The target is a bacterial protein containing a GIY-YIG domain, and the binder is an antibody Fv.

Target sequence: MNKRGFVYILTNQNQTVLYIGVTSNLKQRIYQHKNMLVEGFSKKYRTHKLVYYEIAENIESAILREKQLKRWHKDWKVNLIKQSNPDLDDLYDSL

Starting design: VH: QVQLVQSGAEVKKPGSSVKVSCKASGYTFTWYSINWVRQAPGQGLEYLGIIYPGPGDTNYNEKFKGRVTITADKSTSTAYMELSSLRSEDTAVYYCARLTFPHSKKKGDESVWGQGTMVTVSS VL: DVVMTQSPLSLPVTLGQPASISCRSSQSLVRSAGLTYLYWFQQRPGQSPRRLIYQVSNRDSGVPDRFSGSGSGTDFTLKISRVEAEDVGVYYCMQRLQTPLTFGQGTKLEIK

Structure prediction before any mutation:
């Protein structure tokens, strides 16, 4: 079976900063973010709340989607998130 | 109220192109995607692609890549789907839709479909 | 592409009797945490489609509780416990696991 890719969006507690990432193992990767095991932007700004994700056919497709989302204005990303998660609930526990 | 209103029916010859419009009202056009789906007579639904009107990004069903172009005009809140090199099997009703797919028990905004545009391709 | 196969394609039913529609996907639609990317749409005669059920079994607002969805993996079922006249139309399953989104062939439900 082909390995799927995931594009995901994290936010901080105050919902003021968004982080876009890609992974082949979503649950493991979000666990790492929540436990400050990922260096860089996410650790610095404490973006640990999973508010959105997409499943892609493969990791390459997920990377292309990640690049698109990184170019978007924050408002467009927030609206994309709210279409499936209007209250910006943390989706981690439902993984 | 949220509405998607499509352009009228068209009759086209093989080898030509068609451009169907989809005017959105009742919501902020740049905040939601627009999807395009078609339905050949007596057949099921077939997905063509999507546009995000804010950034202008698109994603196409590979079956139609090279023949389909989806665009959006923010100033008129209108999306367009253009299909080129028409064949008789492209005869179908073409729908635009604002689709949502909830991840949780709390559903997002409702899905809204246009009324459909019949495109007939005949010699 | 993920191929979605429905059966039956034509479903005549007596009013008040149950109806059952099967949908099979060419790939498992279940991924991380058990989320399943299977949706059902209803298209009444002369109307645009509408979403009926999301994520296998969750009814949309305004969908009567006589509609239920079930299944897992590659095999899914939409059931109507007691068919009413307003249920006439074509029912489609759809996957959102990957692009392109793909639909089943449709099942035309008619009152006999």
């Amino acid at each position: 079976m082909n390995k799927r890719g995931f594009v995901y969006i994290l936010t901080n507690q105050n919902q003021t900063v968004l982080y876009i990432g890609v992974t082949s193992n979503l649950k493991q990767r979000i666990y790492q973010h929540k436990n400050m095991l990922v260096e860089g932007f996410s650790k610095k700004y404490r973006t640990h709340k999973l508010v959105y994700y997409e499943i892609a056919e493969n990791i390459e497709s997920a990377i292309l989607r990640e690049k698109q989302l990184k170019r978007w204005h924050k408002d467009w990303k927030v609206n994309l998130i709210k279409q499936s998660n209007p209250d910006l609930d943390d989706l981690y526990d439902s993984l | 109220q949220v509405q998607l209103v499509q352009s009228g029916a068209e009759v086209k010859k093989p080898g030509s192109s068609v451009k169907v419009s989809c005017k959105a009202s009742g919501y902020t056009f740049t905040w939601y995607s627009i999807n395009w789906v078609r339905q050949a007579p007596g057949q099921g639904l077939e997905y063509l692609g999507i546009i995000y009107p804010g950034p202008g990004d698109t994603n196409y069903n590979e079956k139609f890549k090279g023949r389909v172009t989806i665009t959006a005009d923010k100033s008129t809140s209108t999306a367009y789907m253009e299909l080129s090199s028409l064949r008789s099997e492209d005869t179908a009703v073409y729908y635009c839709a604002r689709l949502t797919f909830p991840h949780s028990k709390k559903k997002g905004d409702e899905s809204v479909w246009g009324q459909g545009t019949m495109v007939t391709v005949s010699s | 592409d993920v191929v979605m196969t429905q059966s039956p394609l034509s479903l005549p039913v007596t009013l008040g009797q149950p109806a059952s529609i099967s949908c099979r996907s060419s790939q498992s639609l279940v991924r991380s945490a058990g989320l399943t990317y299977l949706y059902w749409f209803q298209q009444r005669p002369g109307q645009s489609p509408r979403r009926l059920i999301y994520q296998v079994s969750n009814r949309d607002s305004g969908v009567p509780d006589r509609f239920s969805g079930s299944g897992s993996g590659t095999d899914f079922t939409l059931k109507i416990s007691r068919v009413e006249a307003e249920d006439v139309g074509v029912y489609y399953c759809m996957q959102r696991l990957q692009t392109p989104l793909t639909f089943g062939q449709g099942t035309k439900l008619e009152i006999k």

The site spans a strand from Val51 to Ala56, a largely helical surface from Arg65 to Ser84, and neighbouring residues near both termini. Binder residues carry the prefix VH or VL, unprefixed residues belong to the target, and numbering is sequential along each chain. None of these antibodies has been made or assayed, so all structures and binding effects are computed.

## Mutant 1

VH Trp31Lys replaces a residue lying against Asn79, VH His103Gln one contacting Ser84, and VL Gln98Val one grazing Arg4 and Glu57. Here the mutations raise predicted binding, and the mutant becomes the parent sequence. VH Lys31 keeps the earlier contacts, and VL Val98 rests against Arg4. VH Gln103 retains Ser84, reaches Leu91 and hydrogen-bonds to the Tyr53 backbone, a plausible source of the gain, although its effect is not isolated.

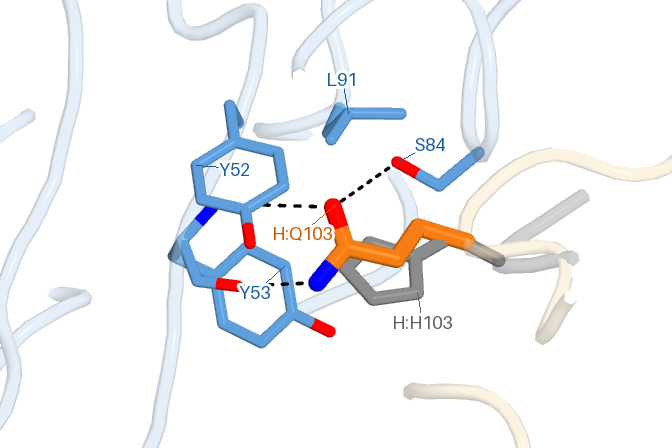
VH His103Gln beside Tyr52, Tyr53, Ser84 and Leu91, with the old side chain gray, the new one orange and target residues blue. These views use one predicted model apiece and draw its polar contacts as dashes; only those that persist from model to model count as bonds in the text.

## Mutant 2

VH Gly54Phe enlarges a residue just touching Trp76, and VL Gly34Tyr one without steady contact. The modelled complex is far weaker than that of the parent sequence. No reliable pose emerges, but either ring might crowd a loop that depends on glycine's flexibility.

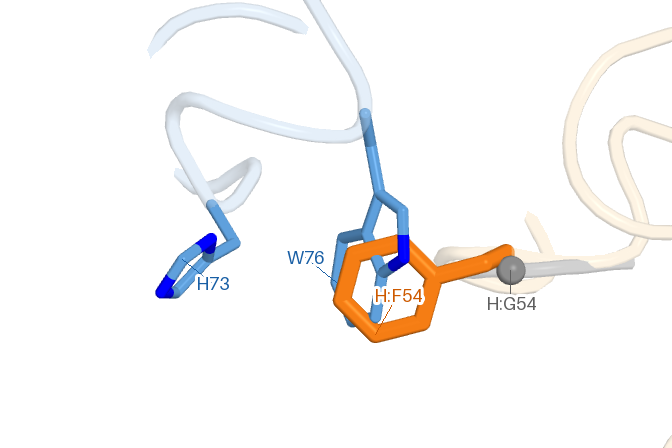
VH Gly54Phe near His73 and Trp76, overlaid on the parent pose.

## Mutant 3

VH Gly54Ile alters the same glycine, while VL Arg31Lys replaces a residue now lying against Phe6 and Ile55. Engineered into the parent sequence, the pair greatly loosens predicted binding. The pose is uncertain. Since lysine preserves the charge, the branched isoleucine seems the likelier cause.

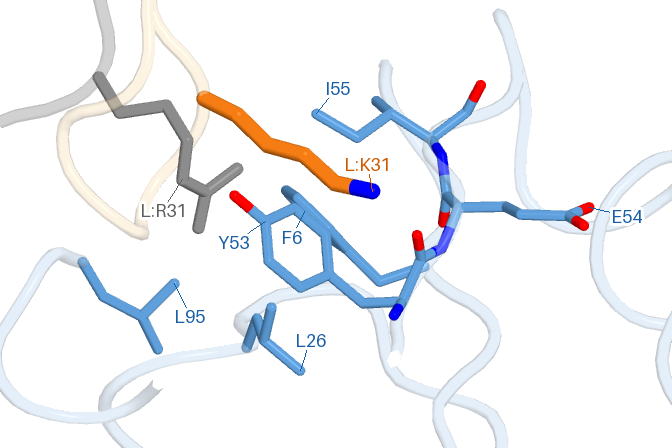
VL Arg31Lys near Phe6, Tyr53 and Ile55, overlaid on the parent pose.

## Mutant 4

VH Gly54Glu, beside Trp76, accompanies VL Ser32Arg and VL Leu35Ile, where serine brushes Lys27 and Leu95 and leucine brushes Ser94. The set is predicted to be strongly affinity-reducing. Its contacts cannot be assigned, though the recurring loss of VH Gly54 suggests little room for a side chain there.

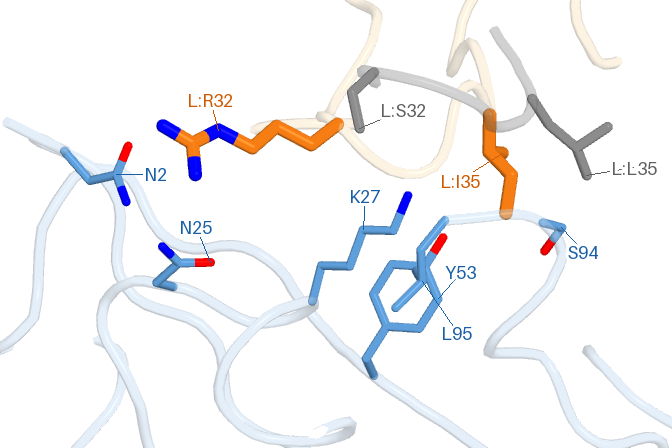
VL Ser32Arg and VL Leu35Ile near Lys27, Ser94 and Leu95, overlaid on the parent pose.

## Mutant 5

VH Tyr52His replaces a ring that lies against Arg65 and Trp72 and hydrogen-bonds to the arginine, while VL Ser32Tyr enlarges the serine near Leu95. I would call the pair a loss for predicted binding. VH His52 keeps only Trp72, whereas VL Tyr32 meets Phe6, Leu26 and Leu95. The added packing apparently fails to compensate for losing Arg65.

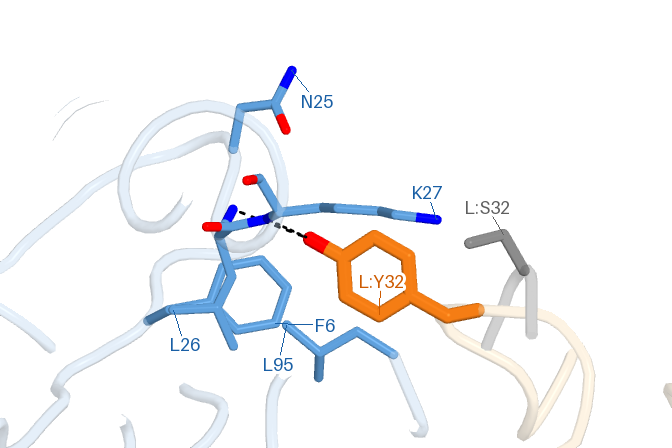
VL Ser32Tyr with Phe6, Leu26 and Leu95.

## Mutant 6

VH Pro55Met, VH Asp57Lys and VL Leu35Gly come together. The proline sits against Trp72 and Trp76, the aspartate forms a salt bridge with Arg71 and a hydrogen bond to Trp72, and the leucine grazes Ser94. Here the mutations sharply lower predicted binding. No dependable pose results, but repulsion between the lysine and Arg71 is a reasonable suspicion.

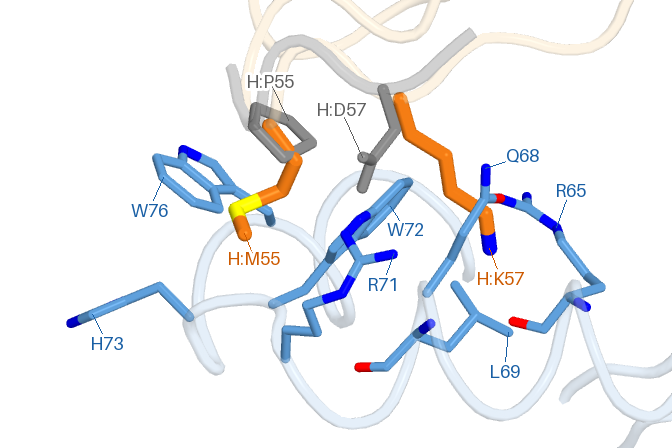
VH Pro55Met and VH Asp57Lys near Arg71, Trp72 and Trp76, overlaid on the parent pose.

## Mutant 7

VH Gly54Pro and VH Asp57Thr change the neighbour of Trp76 and the partner of Arg71. This mutant is expected to bind far less tightly than the parent sequence. Its placement is unresolved, but proline restricts the backbone and threonine cannot form a salt bridge, so both may contribute.

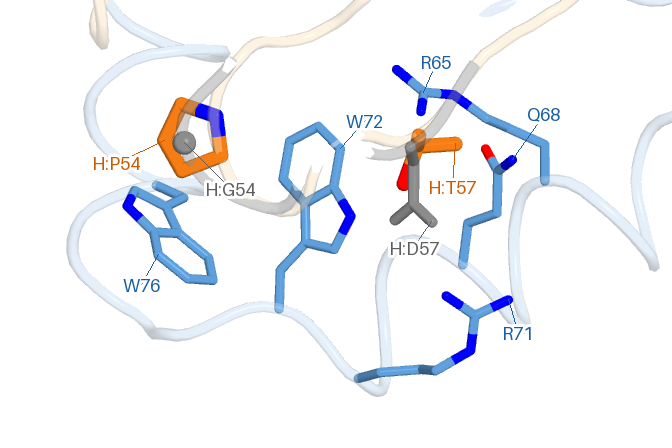
VH Asp57Thr and VH Gly54Pro near Arg71, Trp72 and Trp76, overlaid on the parent pose.

## Mutant 8

VH Gly108His adds a side chain where there is no steady contact, and VL Arg31Val shortens the residue on Phe6 and Ile55. Introduced together, they tighten predicted binding and define the new parent sequence. VH His108 rests on Pro86, VL Val31 meets Tyr53 and Ile55, and VH Lys106 gains a salt bridge with Asp89. Fuller engagement of the Pro86 loop may explain the improvement.

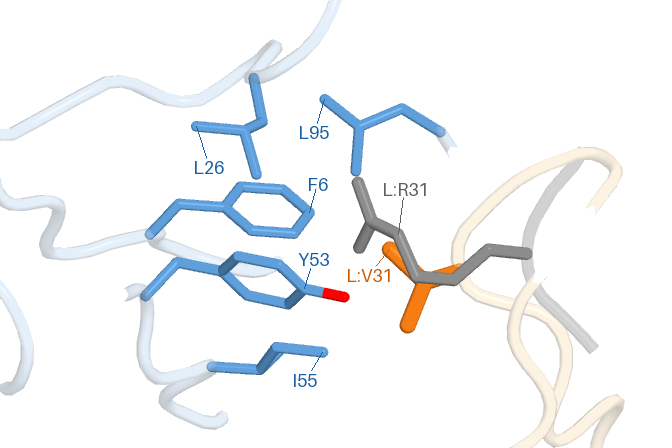
VL Arg31Val with Phe6, Tyr53 and Ile55.

## Mutant 9

VH Ser111Asp changes a residue without steady contact, and VL Val31Arg restores arginine in place of the valine on Tyr53 and Ile55. The pair is computed to be affinity-enhancing and is carried forward. VL Arg31 now lies against Tyr53 and hydrogen-bonds to it, while VH Asp111 still has no stable partner. Elsewhere, VH Thr30 gains Trp76 and the Asp89 bridge disappears. The Tyr53 bonds may help, but the aspartate could also act indirectly.

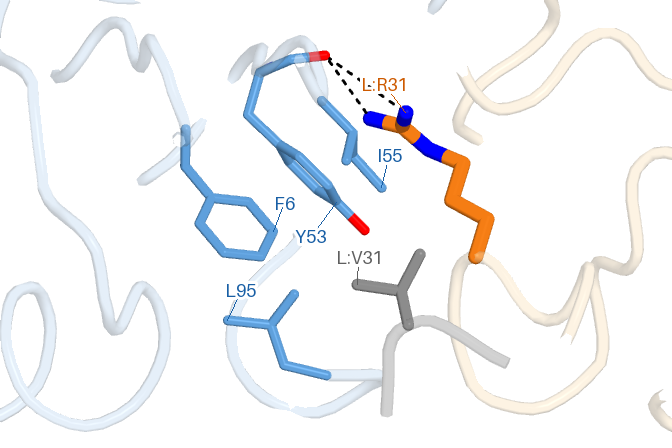
VL Val31Arg with Phe6, Tyr53 and Ile55.

## Mutant 10

VH Pro55Met replaces the ring against Trp72 and Trp76, and VL Val98Leu lengthens a residue now touching Ile55, Ala56 and Glu57. I would judge this a large loss in predicted binding. No trustworthy pose is available, though either site may need its compact side chain.

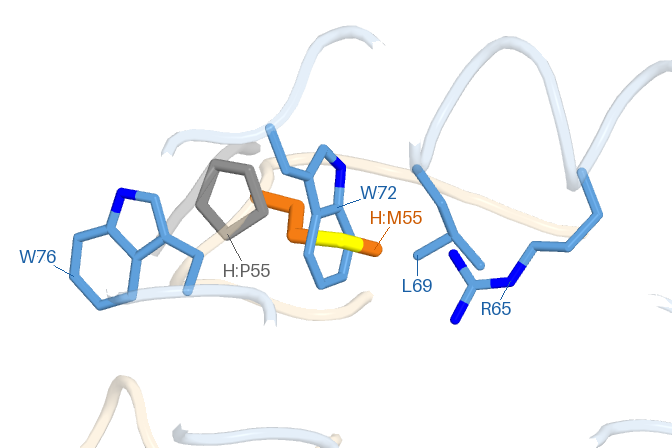
VH Pro55Met near Trp72 and Trp76, overlaid on the parent pose.

## Mutant 11

VL Arg31His, VL Leu97Asp and VL Pro100Asp replace residues that respectively bond to Tyr53, cover Ile55 and skim Glu57. Here predicted binding holds roughly steady, and the parent sequence is retained. VL His31 meets Phe6 and Ile55, VL Asp97 touches Ala56 and hydrogen-bonds to the Glu57 backbone, and VL Asp100 has no steady partner. With the Asp89 bridge also returning, gains appear to balance losses.

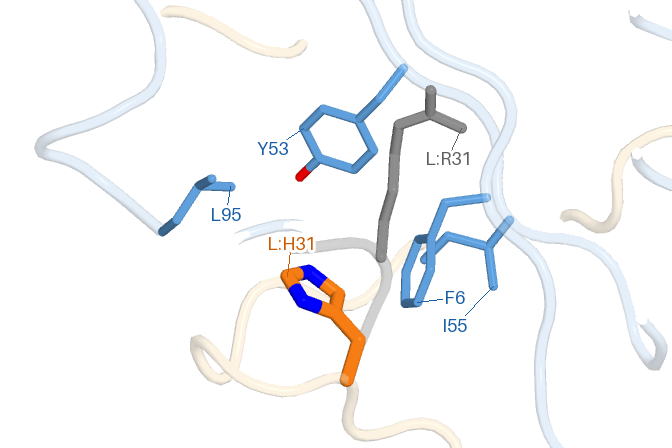
VL Arg31His near Phe6, Tyr53 and Ile55, with the parent overlaid on the mutant pose.

## Mutant 12

VH Phe101Ser removes a ring that grazes Ser84, VL Ser28Tyr alters a residue whose backbone bonds to Arg4, and VL Leu97Ile reshapes the contact with Ile55. Built into the parent sequence, they greatly loosen modelled binding. All three contacts persist and VL Ile97 adds Arg4, so the local interactions do not explain the result. Losses elsewhere, at Tyr52 and Trp76, hint at a shifted fit.

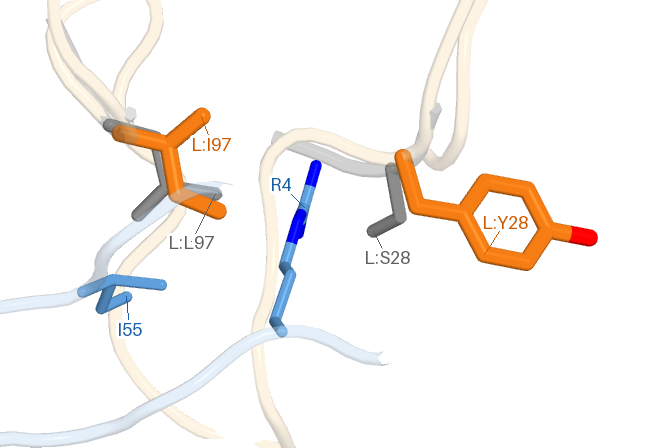
VL Leu97Ile and VL Ser28Tyr with Arg4 and Ile55.

## Mutant 13

VH Asp57Leu replaces the partner of Arg71, and VL Ser28Glu the serine beside Arg4. The prediction is strongly affinity-reducing. The geometry is uncertain, but leucine, though similar in shape to aspartate, can supply neither its salt bridge nor its hydrogen bond.

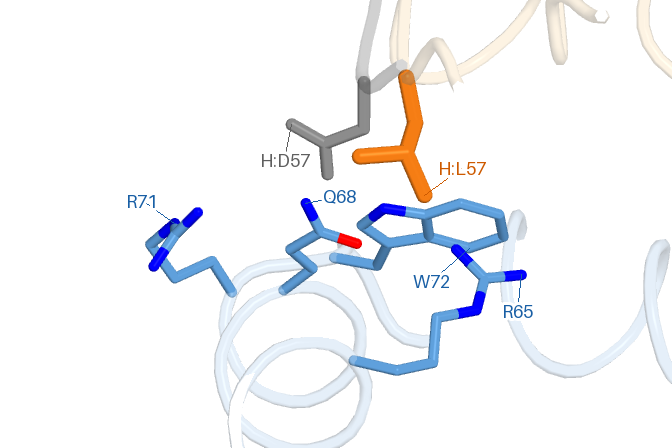
VH Asp57Leu with Gln68, Arg71 and Trp72.

## Mutant 14

VH Asp57Thr, VL Arg31Asp and VL Ser32Asn alter contacts with Arg71, Tyr53 and Ser94, respectively. I would count the set a major setback for predicted binding. No pose is convincing. Losing the VH carboxylate again is a plausible cause, although the VL charge reversal may contribute.

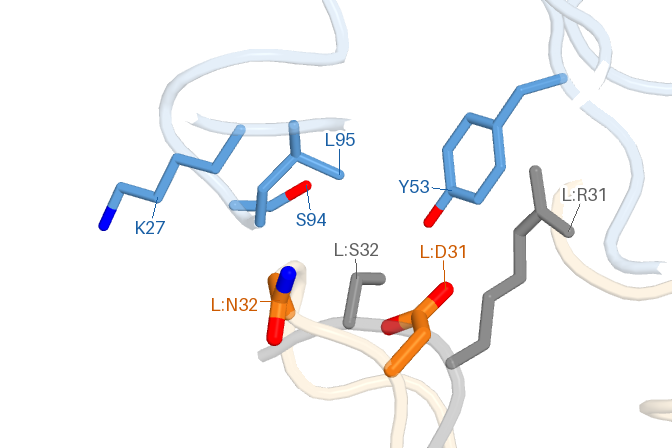
VL Ser32Asn and VL Arg31Asp near Tyr53 and Ser94, overlaid on the parent pose.

## Mutant 15

VH Gln103Thr shortens the residue spanning Tyr52, Tyr53, Ser84 and Leu91, while VL Ala33His enlarges one whose backbone pairs with that of Ser94. Here the mutations steeply lower predicted binding. VH Thr103 bonds only to the Ser84 backbone, and VL His33 touches Ser94 without the hydrogen bond. Threonine is probably too short to reach the strand.

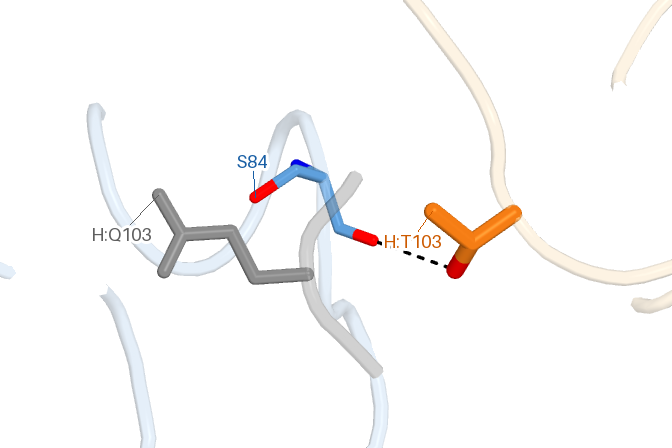
VH Gln103Thr beside Ser84, with the parent overlaid on the mutant pose.

## Mutant 16

VH Pro55Thr changes the proline on Trp72 and Trp76, while VL Ser28Lys and VL Ser32Lys replace serines contacting Arg4 and Ser94. The complex is predicted to be far weaker than that of the parent sequence. Its contacts are unresolved, but losing the proline and adding positive charge near Arg4 could both be costly.

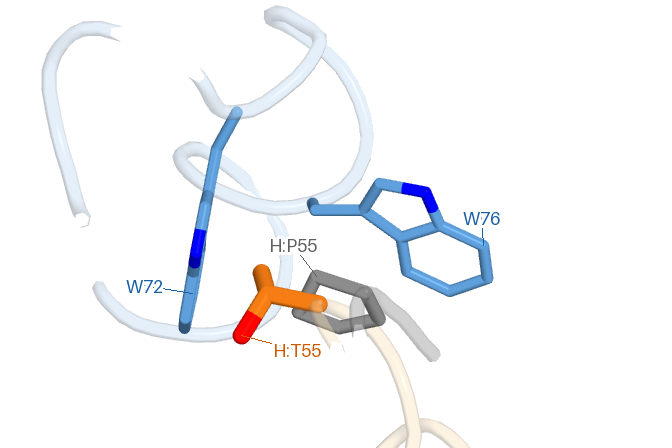
VH Pro55Thr near Trp72 and Trp76, overlaid on the parent pose.

## Mutant 17

VH Tyr32His replaces a ring against Gln83, VH Asn59Trp an amide bonded to Gln68, and VL Ser32Tyr the serine on Ser94. Placed in the parent sequence, they greatly loosen predicted binding. VH His32 only skims Gln83 and VH Trp59 makes no steady contact. These losses probably outweigh the contact VL Tyr32 adds with Leu95.

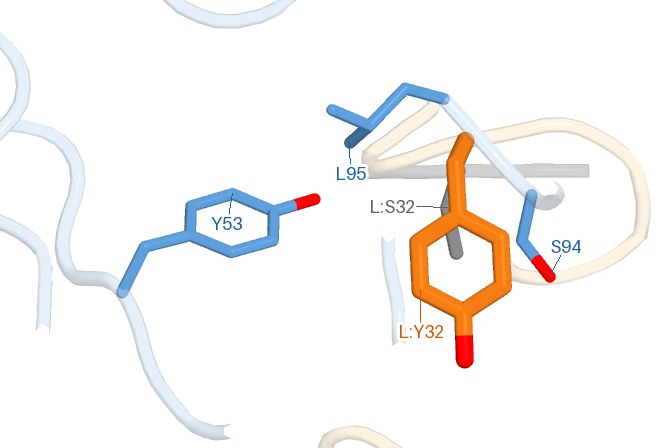
VL Ser32Tyr with Tyr53, Ser94 and Leu95.

## Mutant 18

VL Val98Thr adds polarity to the residue covering Ile55, Ala56 and Glu57, and VL Pro100Leu replaces a proline grazing Glu57. The pair is computed to be strongly affinity-reducing. VL Thr98 keeps only Ile55, VL Leu100 has no steady partner, and several VH contacts lapse. Poorer nonpolar packing or an altered loop shape could be responsible.

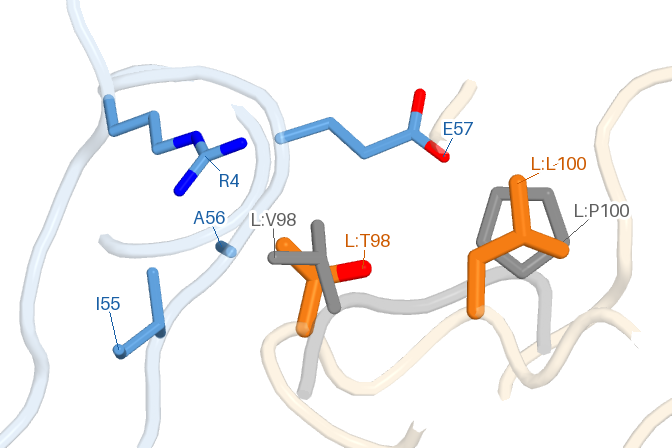
VL Val98Thr and VL Pro100Leu with Ile55, Ala56 and Glu57.

## The preferred interface

Mutant 9 ranks highest, far above the starting design in predicted binding. It carries VH Trp31Lys, VH His103Gln, VH Gly108His, VH Ser111Asp and VL Gln98Val.

Final design: VH: QVQLVQSGAEVKKPGSSVKVSCKASGYTFTKYSINWVRQAPGQGLEYLGIIYPGPGDTNYNEKFKGRVTITADKSTSTAYMELSSLRSEDTAVYYCARLTFPQSKKKHDEDVWGQGTMVTVSS VL: DVVMTQSPLSLPVTLGQPASISCRSSQSLVRSAGLTYLYWFQQRPGQSPRRLIYQVSNRDSGVPDRFSGSGSGTDFTLKISRVEAEDVGVYYCMQRLVTPLTFGQGTKLEIK

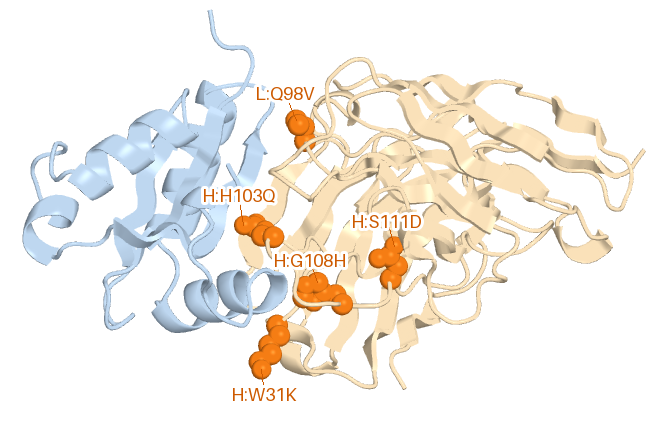
The final complex, with the target pale blue, the binder pale orange and side chains differing from the start as orange spheres.

Because every mutant combines mutations, individual preferences remain inferences. On the helical surface, the predictions favour a hydrogen-bonding aromatic at VH Tyr52, no side chain at VH Gly54, a compact ring at VH Pro55 and a carboxylate at VH Asp57 facing Arg71, supported by VH Tyr32 and VH Asn59. They also favour a long amide at VH Gln103 linking Ser84 to the strand, with VH Lys106 pairing with Asp87 and VH His108 covering Pro86.

Along the strand, the predictions favour small, nonpolar VL Val98. VL position 31 is more permissive, with arginine, valine and histidine all appearing in well-ranked designs. The combinations to avoid are those that replace VH Gly54, VH Pro55 or VH Asp57, shorten VH Gln103, or trade established hydrogen bonds for extra bulk at the edge of the site.